Student: The target is a thermonuclease from Roseibium sp. TrichSKD4: MYEYKAHVTSVYDADTITADIDLGFKAALKGVKLRLYSIDAPEMRGQEKEQGRISRDWLRERILGKDVFVRTYKDQTGKYGRWLAEIYPLDDQRQSYNAMLVAEGLAKPAFYT

The starting antibody Fv, numbered sequentially along each chain: VH: EVQLQESGPSLVKPSQTLSLTCSVTGDSTRIIYYSWIRKFPGNKLEYMGYISLSGNTEYHPSLKSRISITRDTSKNQHYLQLSSVTTEDTATYYCANGGFRYWGEGTLVTVSA VL: DIVLTQSPATLSVTPGDSVSLSCRASQSINKFLHWYQQKSHESPRLLIKYATTLESGIPSRFSGSGSGTDFTLSINSVETEDFGMYFCQQLASSISTFGGGTKLEIK

Here is the predicted structure of the unmutated complex.
């Protein structure tokens, strides 16, 4: 499990974002897709679209274009370009955005997905 | 601010269907899941299931053969039906939002011959 | 099923005492745990969300700690209005579960 500073460049829905990851030593990974660990947000398509927009907009207004703290989890499949992550406000690591979404009723827990 | 209120009969006979209504008032525009929870005599709480804005449901495994949660979006109401009740279904029934910040006052339903 | 075991079942205290209530999960639930107070004839009242975050409007004498399997609700200097039932709830699965409760009663 590794920890990074990241700059959020897009929020597709409330459990899928894109960020530029600072690796240190003047190294960065651009455009990394992050899947928010252990939660499941409403889909941005179909019957759940309005719900997905509500959850996405809550997250987007808090993180889009901002820096966050990222704690990553190892993905045993290795076939995705997405990292499994918990994301945090830079100035307060007591509560992840993952957990806040669940606590606010904007996502469901999706333990180990 | 959101308010939830349960309503329905307080006495149901064994083998009948228990039917309850949760009425939602106030600003519910950010609520995307509604839940039903019951408290048995002896202070045991059981999460029964939820309904989303799009009508998706998930139920406690022990109840799924007899439970139905539905909604009427035009009335801002959602409903619990529990069929084939026994005296073991005697409980105080609550509705709550997905974040569990808002709870109804609860309604005691007694199942008795 | 994720089982939550609360202890003690009953805790008798004098107003002004400080207390800790335990909730133990049968498997890791990270921080996906809420704490509730329920007084007689009232609905549950959310106290602590995500193990450690104090809900808006809850007195600061309440605090939560823990992650994984072991969680604690602390009440610093119990007041007379604090007597009642306390429950933990896991949110690690889509169908959540509650602990059996701790009754906080006057000595």
């Amino acid at each position: 499990m590794y920890e990074y500073k990241a700059h959020v460049t897009s929020v597709y829905d409330a459990d899928t974002i894109t960020a530029d990851i600072d690796l240190g030593f003047k190294a960065a990974l651009k455009g990394v897709k992050l899947r928010l660990y252990s939660i499941d947000a409403p889909e941005m398509r179909g019957q759940e679209k309005e719900q997905g927009r509500i959850s996405r907009d809550w997250l987007r207004e808090r993180i889009l274009g901002k820096d966050v703290f990222v704690r990553t989890y190892k993905d045993q499949t290795g076939k995705y370009g997405r990292w499994l992550a918990e994301i945090y406000p830079l100035d307060d690591q007591r509560q992840s955005y993952n957990a806040m979404l669940v606590a606010e009723g904007l996502a469901k827990p999706a333990f180990y997905t | 601010e959101v308010q939830l209120q349960e309503s329905g009969p307080s006495l149901v006979k064994p083998s009948q269907t228990l039917s309850l209504t949760c009425s939602v008032t106030g600003d519910s525009t950010r609520i995307i899941y509604y839940s039903w929870i019951r408290k048995f005599p002896g202070n045991k709480l059981e999460y029964m299931g939820y309904i989303s804005l799009s009508g998706n449901t998930e139920y406690h495994p022990s109840l799924k053969s007899r439970i139905s949660i539905t909604r009427d979006t035009s009335k801002n109401q959602h409903y619990l039906q529990l069929s084939s009740v026994t005296t073991e279904d005697t409980a105080t029934y609550y509705c709550a939002n997905g974040g569990f910040r808002y709870w109804g006052e609860g309604t005691l339903v007694t199942v008795s011959a | 099923d994720i089982v939550l075991t609360q202890s003690p079942a009953t805790l008798s205290v004098t107003p002004g005492d400080s207390v800790s209530l335990s909730c133990r999960a049968s498997q890791s639930i990270n921080k996906f745990l809420h704490w509730y107070q329920q007084k007689s004839h009232e609905s549950p009242r959310l106290l602590i969300k995500y193990a450690t975050t104090l809900e808006s409007g809850i007195p600061s004498r309440f605090s939560g700690s823990g992650s994984g399997t072991d969680f604690t609700l602390s009440i610093n200097s119990v007041e007379t209005e604090d007597f009642g039932m306390y429950f933990c709830q896991q949110l690690a699965s889509s169908i959540s579960t509650f602990g059996g409760g701790t009754k906080l009663e006057i000595k």

All structures and binding effects here come from computer prediction rather than laboratory tests.

Does the first step, heavy R30T with light Y50I, weaken binding?

Tutor: No, predicted binding is far better, making this the working design. Heavy Thr30 gives up arginine's salt bridge to target Glu61. Light Tyr50 rested against target Gln95 and Ala99; isoleucine keeps both, reaches Ala103 and adds a backbone hydrogen bond to Gln95. A compact hydrophobic group plausibly suits those alanines, though the swaps share the credit.

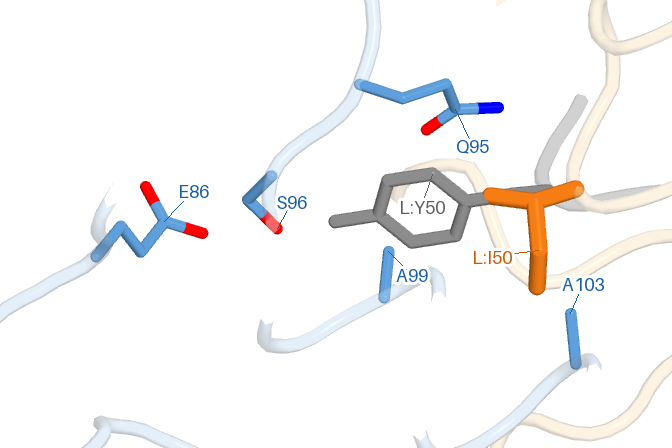
Light Y50I beside target Gln95, Ala99 and Ala103, with the old side chain gray, the new orange and the target blue. In every panel, a dashed line is a polar contact in that particular model; the text goes by what most predictions agree on, which may be fewer bonds.

Student: I need something at least as good as the working design. Does light I50Y with light T53A qualify?

Tutor: No, it is predicted to fall far short. Of isoleucine's partners, tyrosine retains only target Ala99. Light Ala53, lacking a hydroxyl, loses threonine's hydrogen bond to target Gln95.

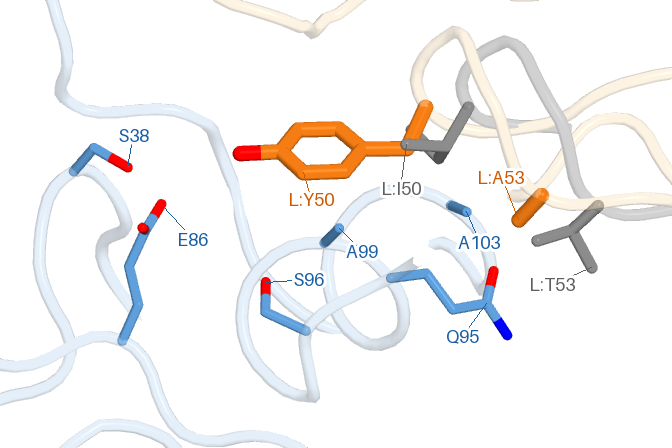
Light I50Y and T53A near target Gln95, Ala99 and Ala103.

Student: Predict the consequence of heavy T29S with light I50Y.

Tutor: Probably weaker engagement. Heavy position 29 only grazes target Ile54 either way, while light Tyr50 again loses target Gln95 and Ala103. That points toward the tyrosine as the cause.

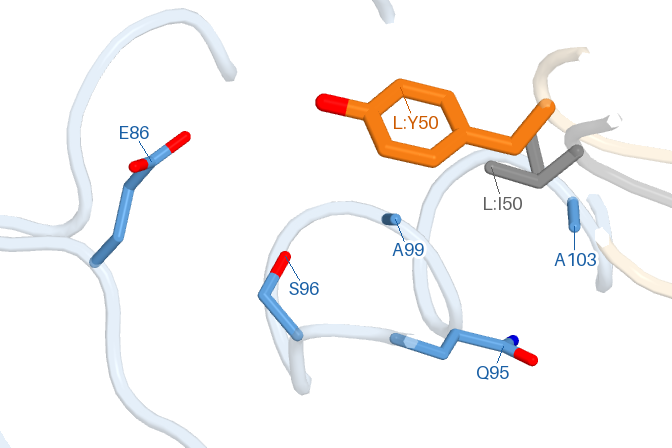
Light I50Y beside target Gln95, Ala99 and Ala103.

Student: Keep or cut heavy T30N with light N30I, F32Y and I50Y?

Tutor: Cut; predicted binding worsens. Light Ile30 and Tyr32 gain contact with target Phe111, and Tyr32 hydrogen-bonds to target Ser38. Heavy position 30 stays peripheral. But light Tyr50 loses the backbone bond to target Gln95, and both it and light Lys49 leave target Ala103, which may outweigh the gains.

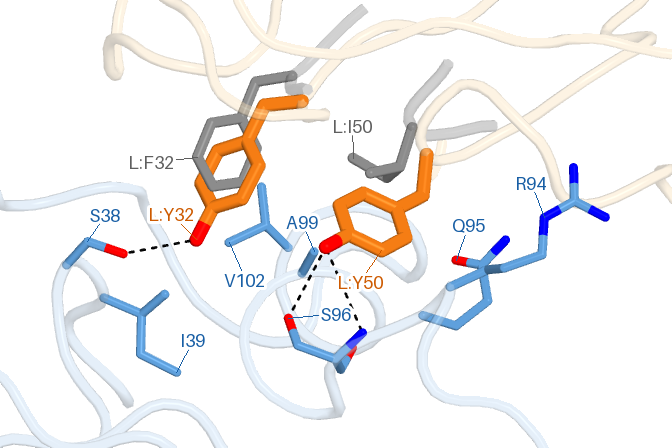
Light F32Y and I50Y near target Ser38, Gln95, Ala99 and Val102.

Student: If we introduce heavy Y33L, L53A and G99N with light I50L, should we expect improvement?

Tutor: No, expect a steep decline. Light Leu50 preserves isoleucine's contacts and adds target Met100, heavy Ala53 still holds target Gln51, and heavy Asn99 meets target Glu104. Heavy Leu33, however, loses the ring that lay against target Gly105 and Lys108. That is one suspect among four swaps.

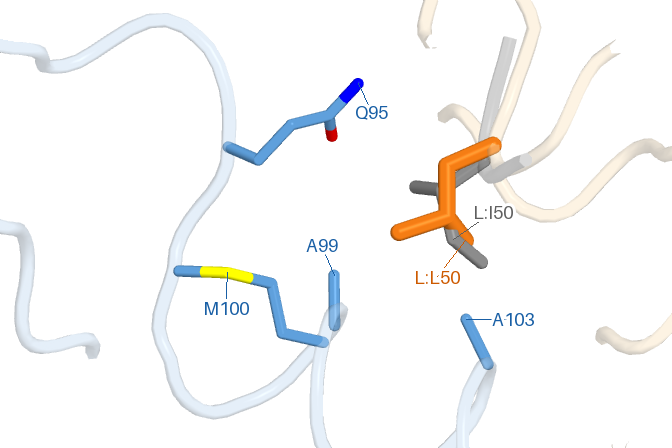
Light I50L with target Gln95, Ala99, Met100 and Ala103.

Student: With heavy T29S, T30G and N56S plus light I50Y, does the binder become less sticky?

Tutor: Yes, much less in the prediction. The heavy positions had only glancing contacts, and Ser56 drifts from target Glu48. Light Tyr50 once more lacks the backbone bond to target Gln95 and the contact with Ala103.

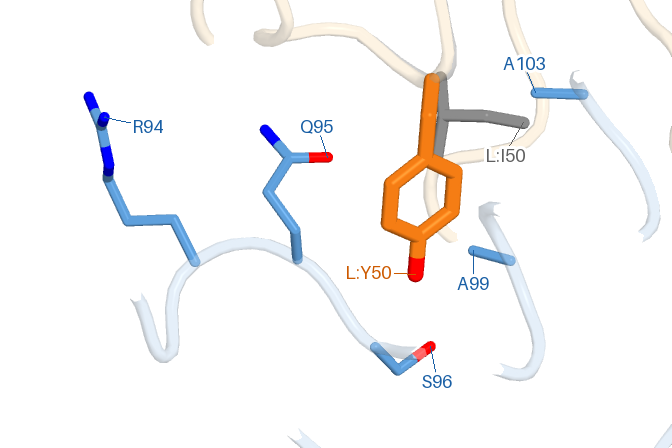
Light I50Y near target Gln95, Ala99 and Ala103.

Student: Does heavy T30F, Y50D and G98L with light T52I bind less well than the working design?

Tutor: No, about as well by prediction, so the working design stays. Target Lys108 trades packing with heavy Tyr50 for salt bridges to heavy Asp50 and Glu58, plus contact with heavy Leu98. Light Ile52 replaces a hydrogen bond to target Gln95 with packing there and on Arg94. Heavy Phe30 stays marginal. Gains and losses may cancel.

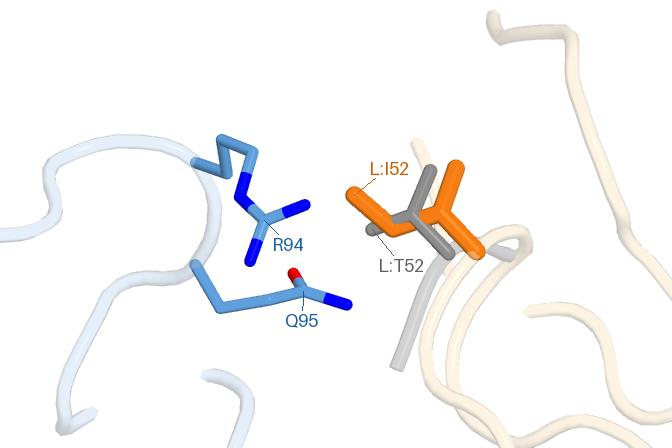
Light T52I beside target Arg94 and Gln95.

Student: Does heavy Y33W and G98R with light I50P and T52S at least match the working design?

Tutor: No, it is predicted to fall short. Heavy Trp33 spreads beyond tyrosine's footprint to target Pro42, Leu106 and Ala107. Heavy Arg98 brings positive charge near target Lys108 without pairing with anything. Light Ser52 keeps its bond to target Gln95, but light Pro50 loses target Ala103. Broader contact alone apparently isn't enough.

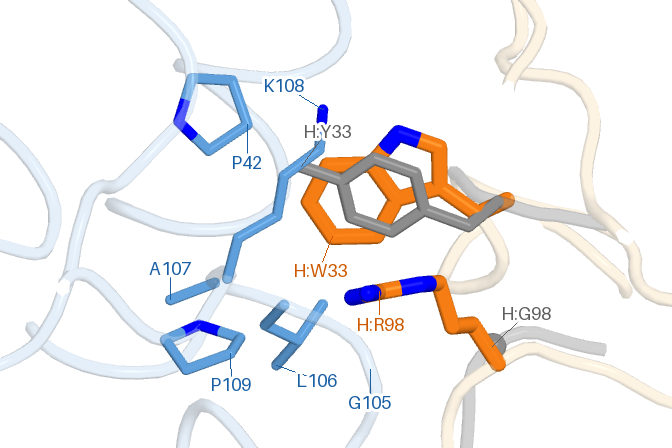
Heavy Y33W and G98R near target Pro42 and the stretch from Gly105 to Pro109.

Student: What do you predict for heavy Y33N and R101N with light F32V and K49Q?

Tutor: Probably much weaker engagement, and the complex can't be placed reliably. The swaps remove heavy Tyr33's ring from target Gly105 and Lys108, light Phe32's ring from target Ala99 and Val102, and both positive partners of target Glu104. Which loss matters most is unclear.

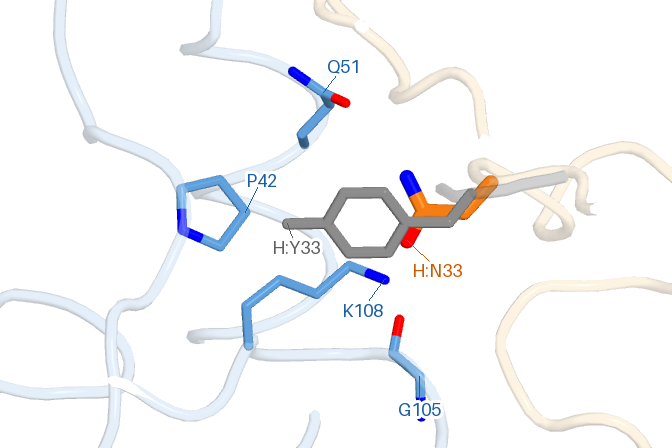
Heavy Y33N, laid onto the earlier design's pose, near target Gly105 and Lys108.

Student: What is your call on heavy R101F with light N30D, K31R and A92V?

Tutor: Keep; predicted binding improves, and this becomes the working design. Light Lys31 hydrogen-bonded to the backbone of target Arg94; the longer arginine forms a salt bridge with target Glu86. Light Asp30, Val92 and Phe32 now gather around target Phe111, and light Ile50 reaches target Val102. Heavy Phe101 lies against target Glu104, giving up a salt bridge. The new charge pair and the cover for Phe111 may both help.

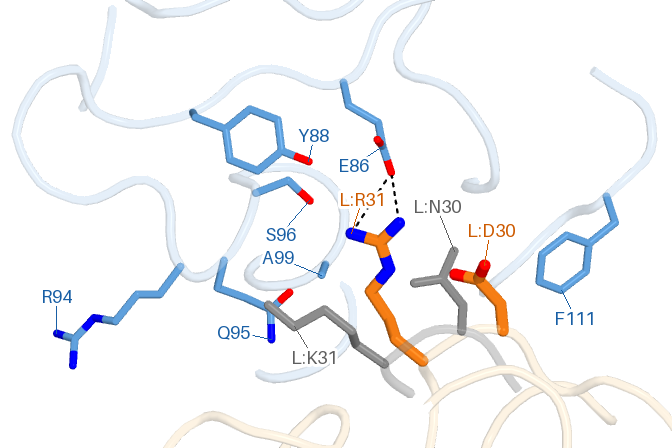
Light K31R and N30D with target Glu86, Arg94 and Phe111.

Student: Should we expect improvement from heavy T29E and G99A with light R31F and T53R?

Tutor: No, expect a large decline. Light Phe31 cannot pair with target Glu86 and finds no lasting partner. Light Arg53 abandons the hydrogen bond to target Gln95 for contact with Met100. Heavy Ala99 meets target Glu104 while heavy Phe101 leaves it, and heavy Glu29 stays peripheral. The lost polar links are plausible causes.

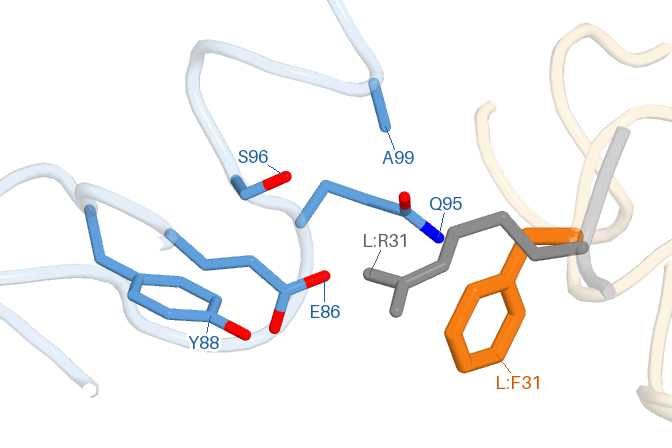
Light R31F near target Glu86, Tyr88 and Gln95.

Student: Do heavy T30G and G98P make it less sticky?

Tutor: Yes, far less, as modelled. Heavy position 30 still skims target Ile54 and Leu106, and heavy Pro98 sits closer against target Gly105, so contacts don't explain it. Glycine loosens a backbone and proline restricts one, so the loops may be affected.

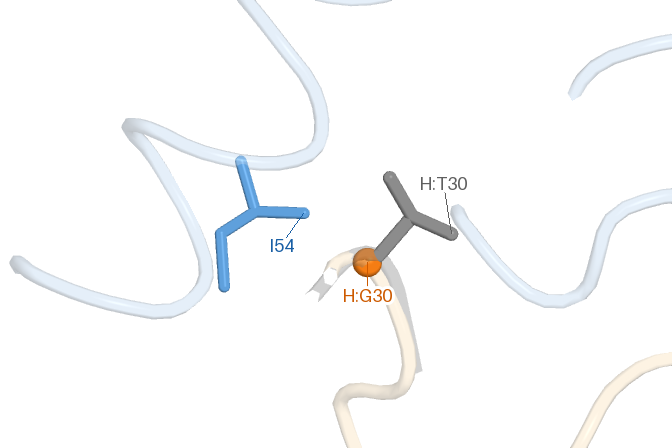
Heavy T30G beside target Ile54.

Student: Does heavy Y33W, S54H and G98V with light R31H bind less well?

Tutor: Yes, it is predicted to bind far less well. Heavy Trp33 again covers more target surface, while heavy Val98 adds little. Heavy His54 trades serine's hydrogen bond to target Gln51 for one to Gln47's backbone. Light His31 loses the salt bridge, and light Asp30 now sits near target Glu86, where the like charges may repel.

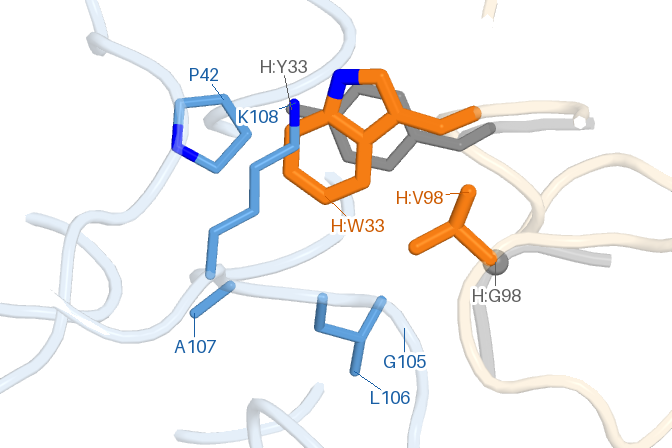
Heavy Y33W and G98V near target Pro42, Gly105, Leu106, Ala107 and Lys108.

Student: Does heavy G98Q with light R31V meet the working design's standard?

Tutor: No, the prediction puts it below. Heavy Gln98 gains contact with target Gly105, but light Val31 forfeits the bridge to target Glu86. As with phenylalanine and histidine there, light Ile50 also loses target Val102, suggesting that light Arg31 helps seat this region.

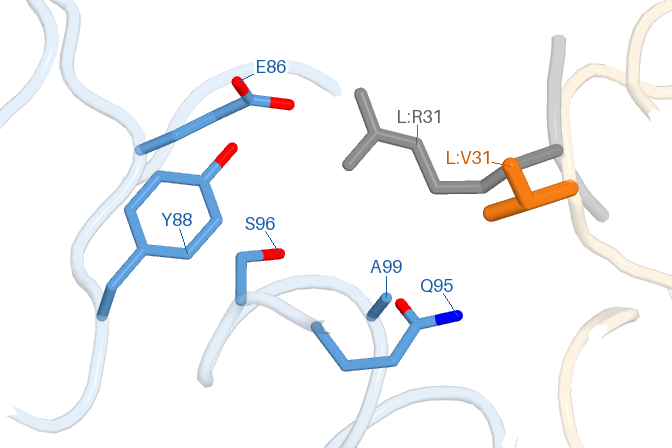
Light R31V near target Glu86 and Ala99.

Student: Predict the effect of heavy I32A with heavy Y33W.

Tutor: Probably much weaker engagement. Heavy Ile32 spans target Gln51, Ile54 and Leu106, whereas alanine reaches only Gln51. Heavy Trp33 extends along target Gly105 to Lys108, but seemingly cannot make up for the vacated hydrophobic patch.

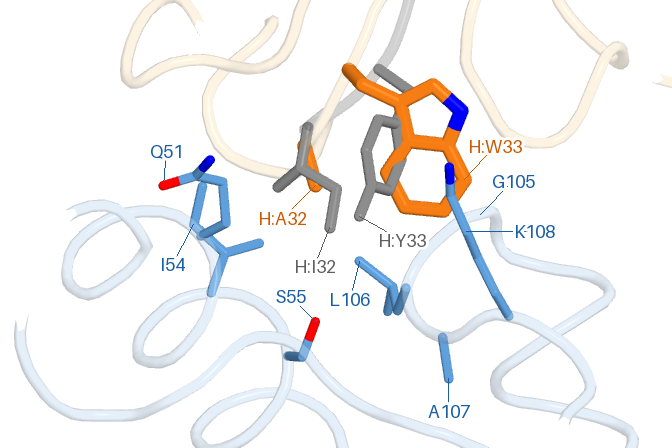
Heavy I32A and Y33W with target Gln51, Ile54, Leu106 and Lys108.

Student: Which design comes out best, and what does this target want?

Tutor: The best carries heavy R30T and R101F with light N30D, K31R, Y50I and A92V. It is predicted to bind far better than the start, with moderate confidence in the interface.

Its sequence: VH: EVQLQESGPSLVKPSQTLSLTCSVTGDSTTIIYYSWIRKFPGNKLEYMGYISLSGNTEYHPSLKSRISITRDTSKNQHYLQLSSVTTEDTATYYCANGGFFYWGEGTLVTVSA VL: DIVLTQSPATLSVTPGDSVSLSCRASQSIDRFLHWYQQKSHESPRLLIKIATTLESGIPSRFSGSGSGTDFTLSINSVETEDFGMYFCQQLVSSISTFGGGTKLEIK

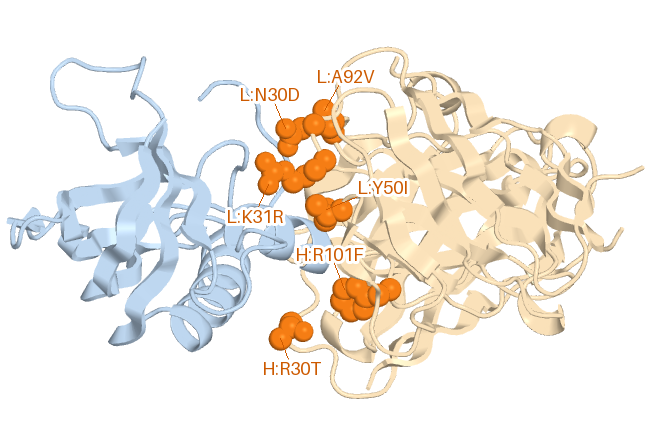
The final complex, with the target pale blue, the binder pale orange and side chains changed from the start as orange spheres.

Tutor: On the light chain, the predictions favor a compact hydrophobe, Ile50, against target Ala99, Val102 and Ala103, a long positive Arg31 for target Glu86, and Thr53's hydroxyl for target Gln95. Light Phe32 and Val92 supply nonpolar cover for target Phe111.

On the heavy chain, they favor branched Ile32 against target Ile54 and Leu106, aromatic Tyr33 against target Lys108, and small polar Ser52 and Ser54 for target Gln51.

They disfavor tyrosine at light 50 and losing light Arg31. Variants replacing heavy Tyr33, even with tryptophan, or carrying heavy Gly30 also decline, and none replacing heavy Gly98 improves. These swaps always come with others, so each preference remains an inference.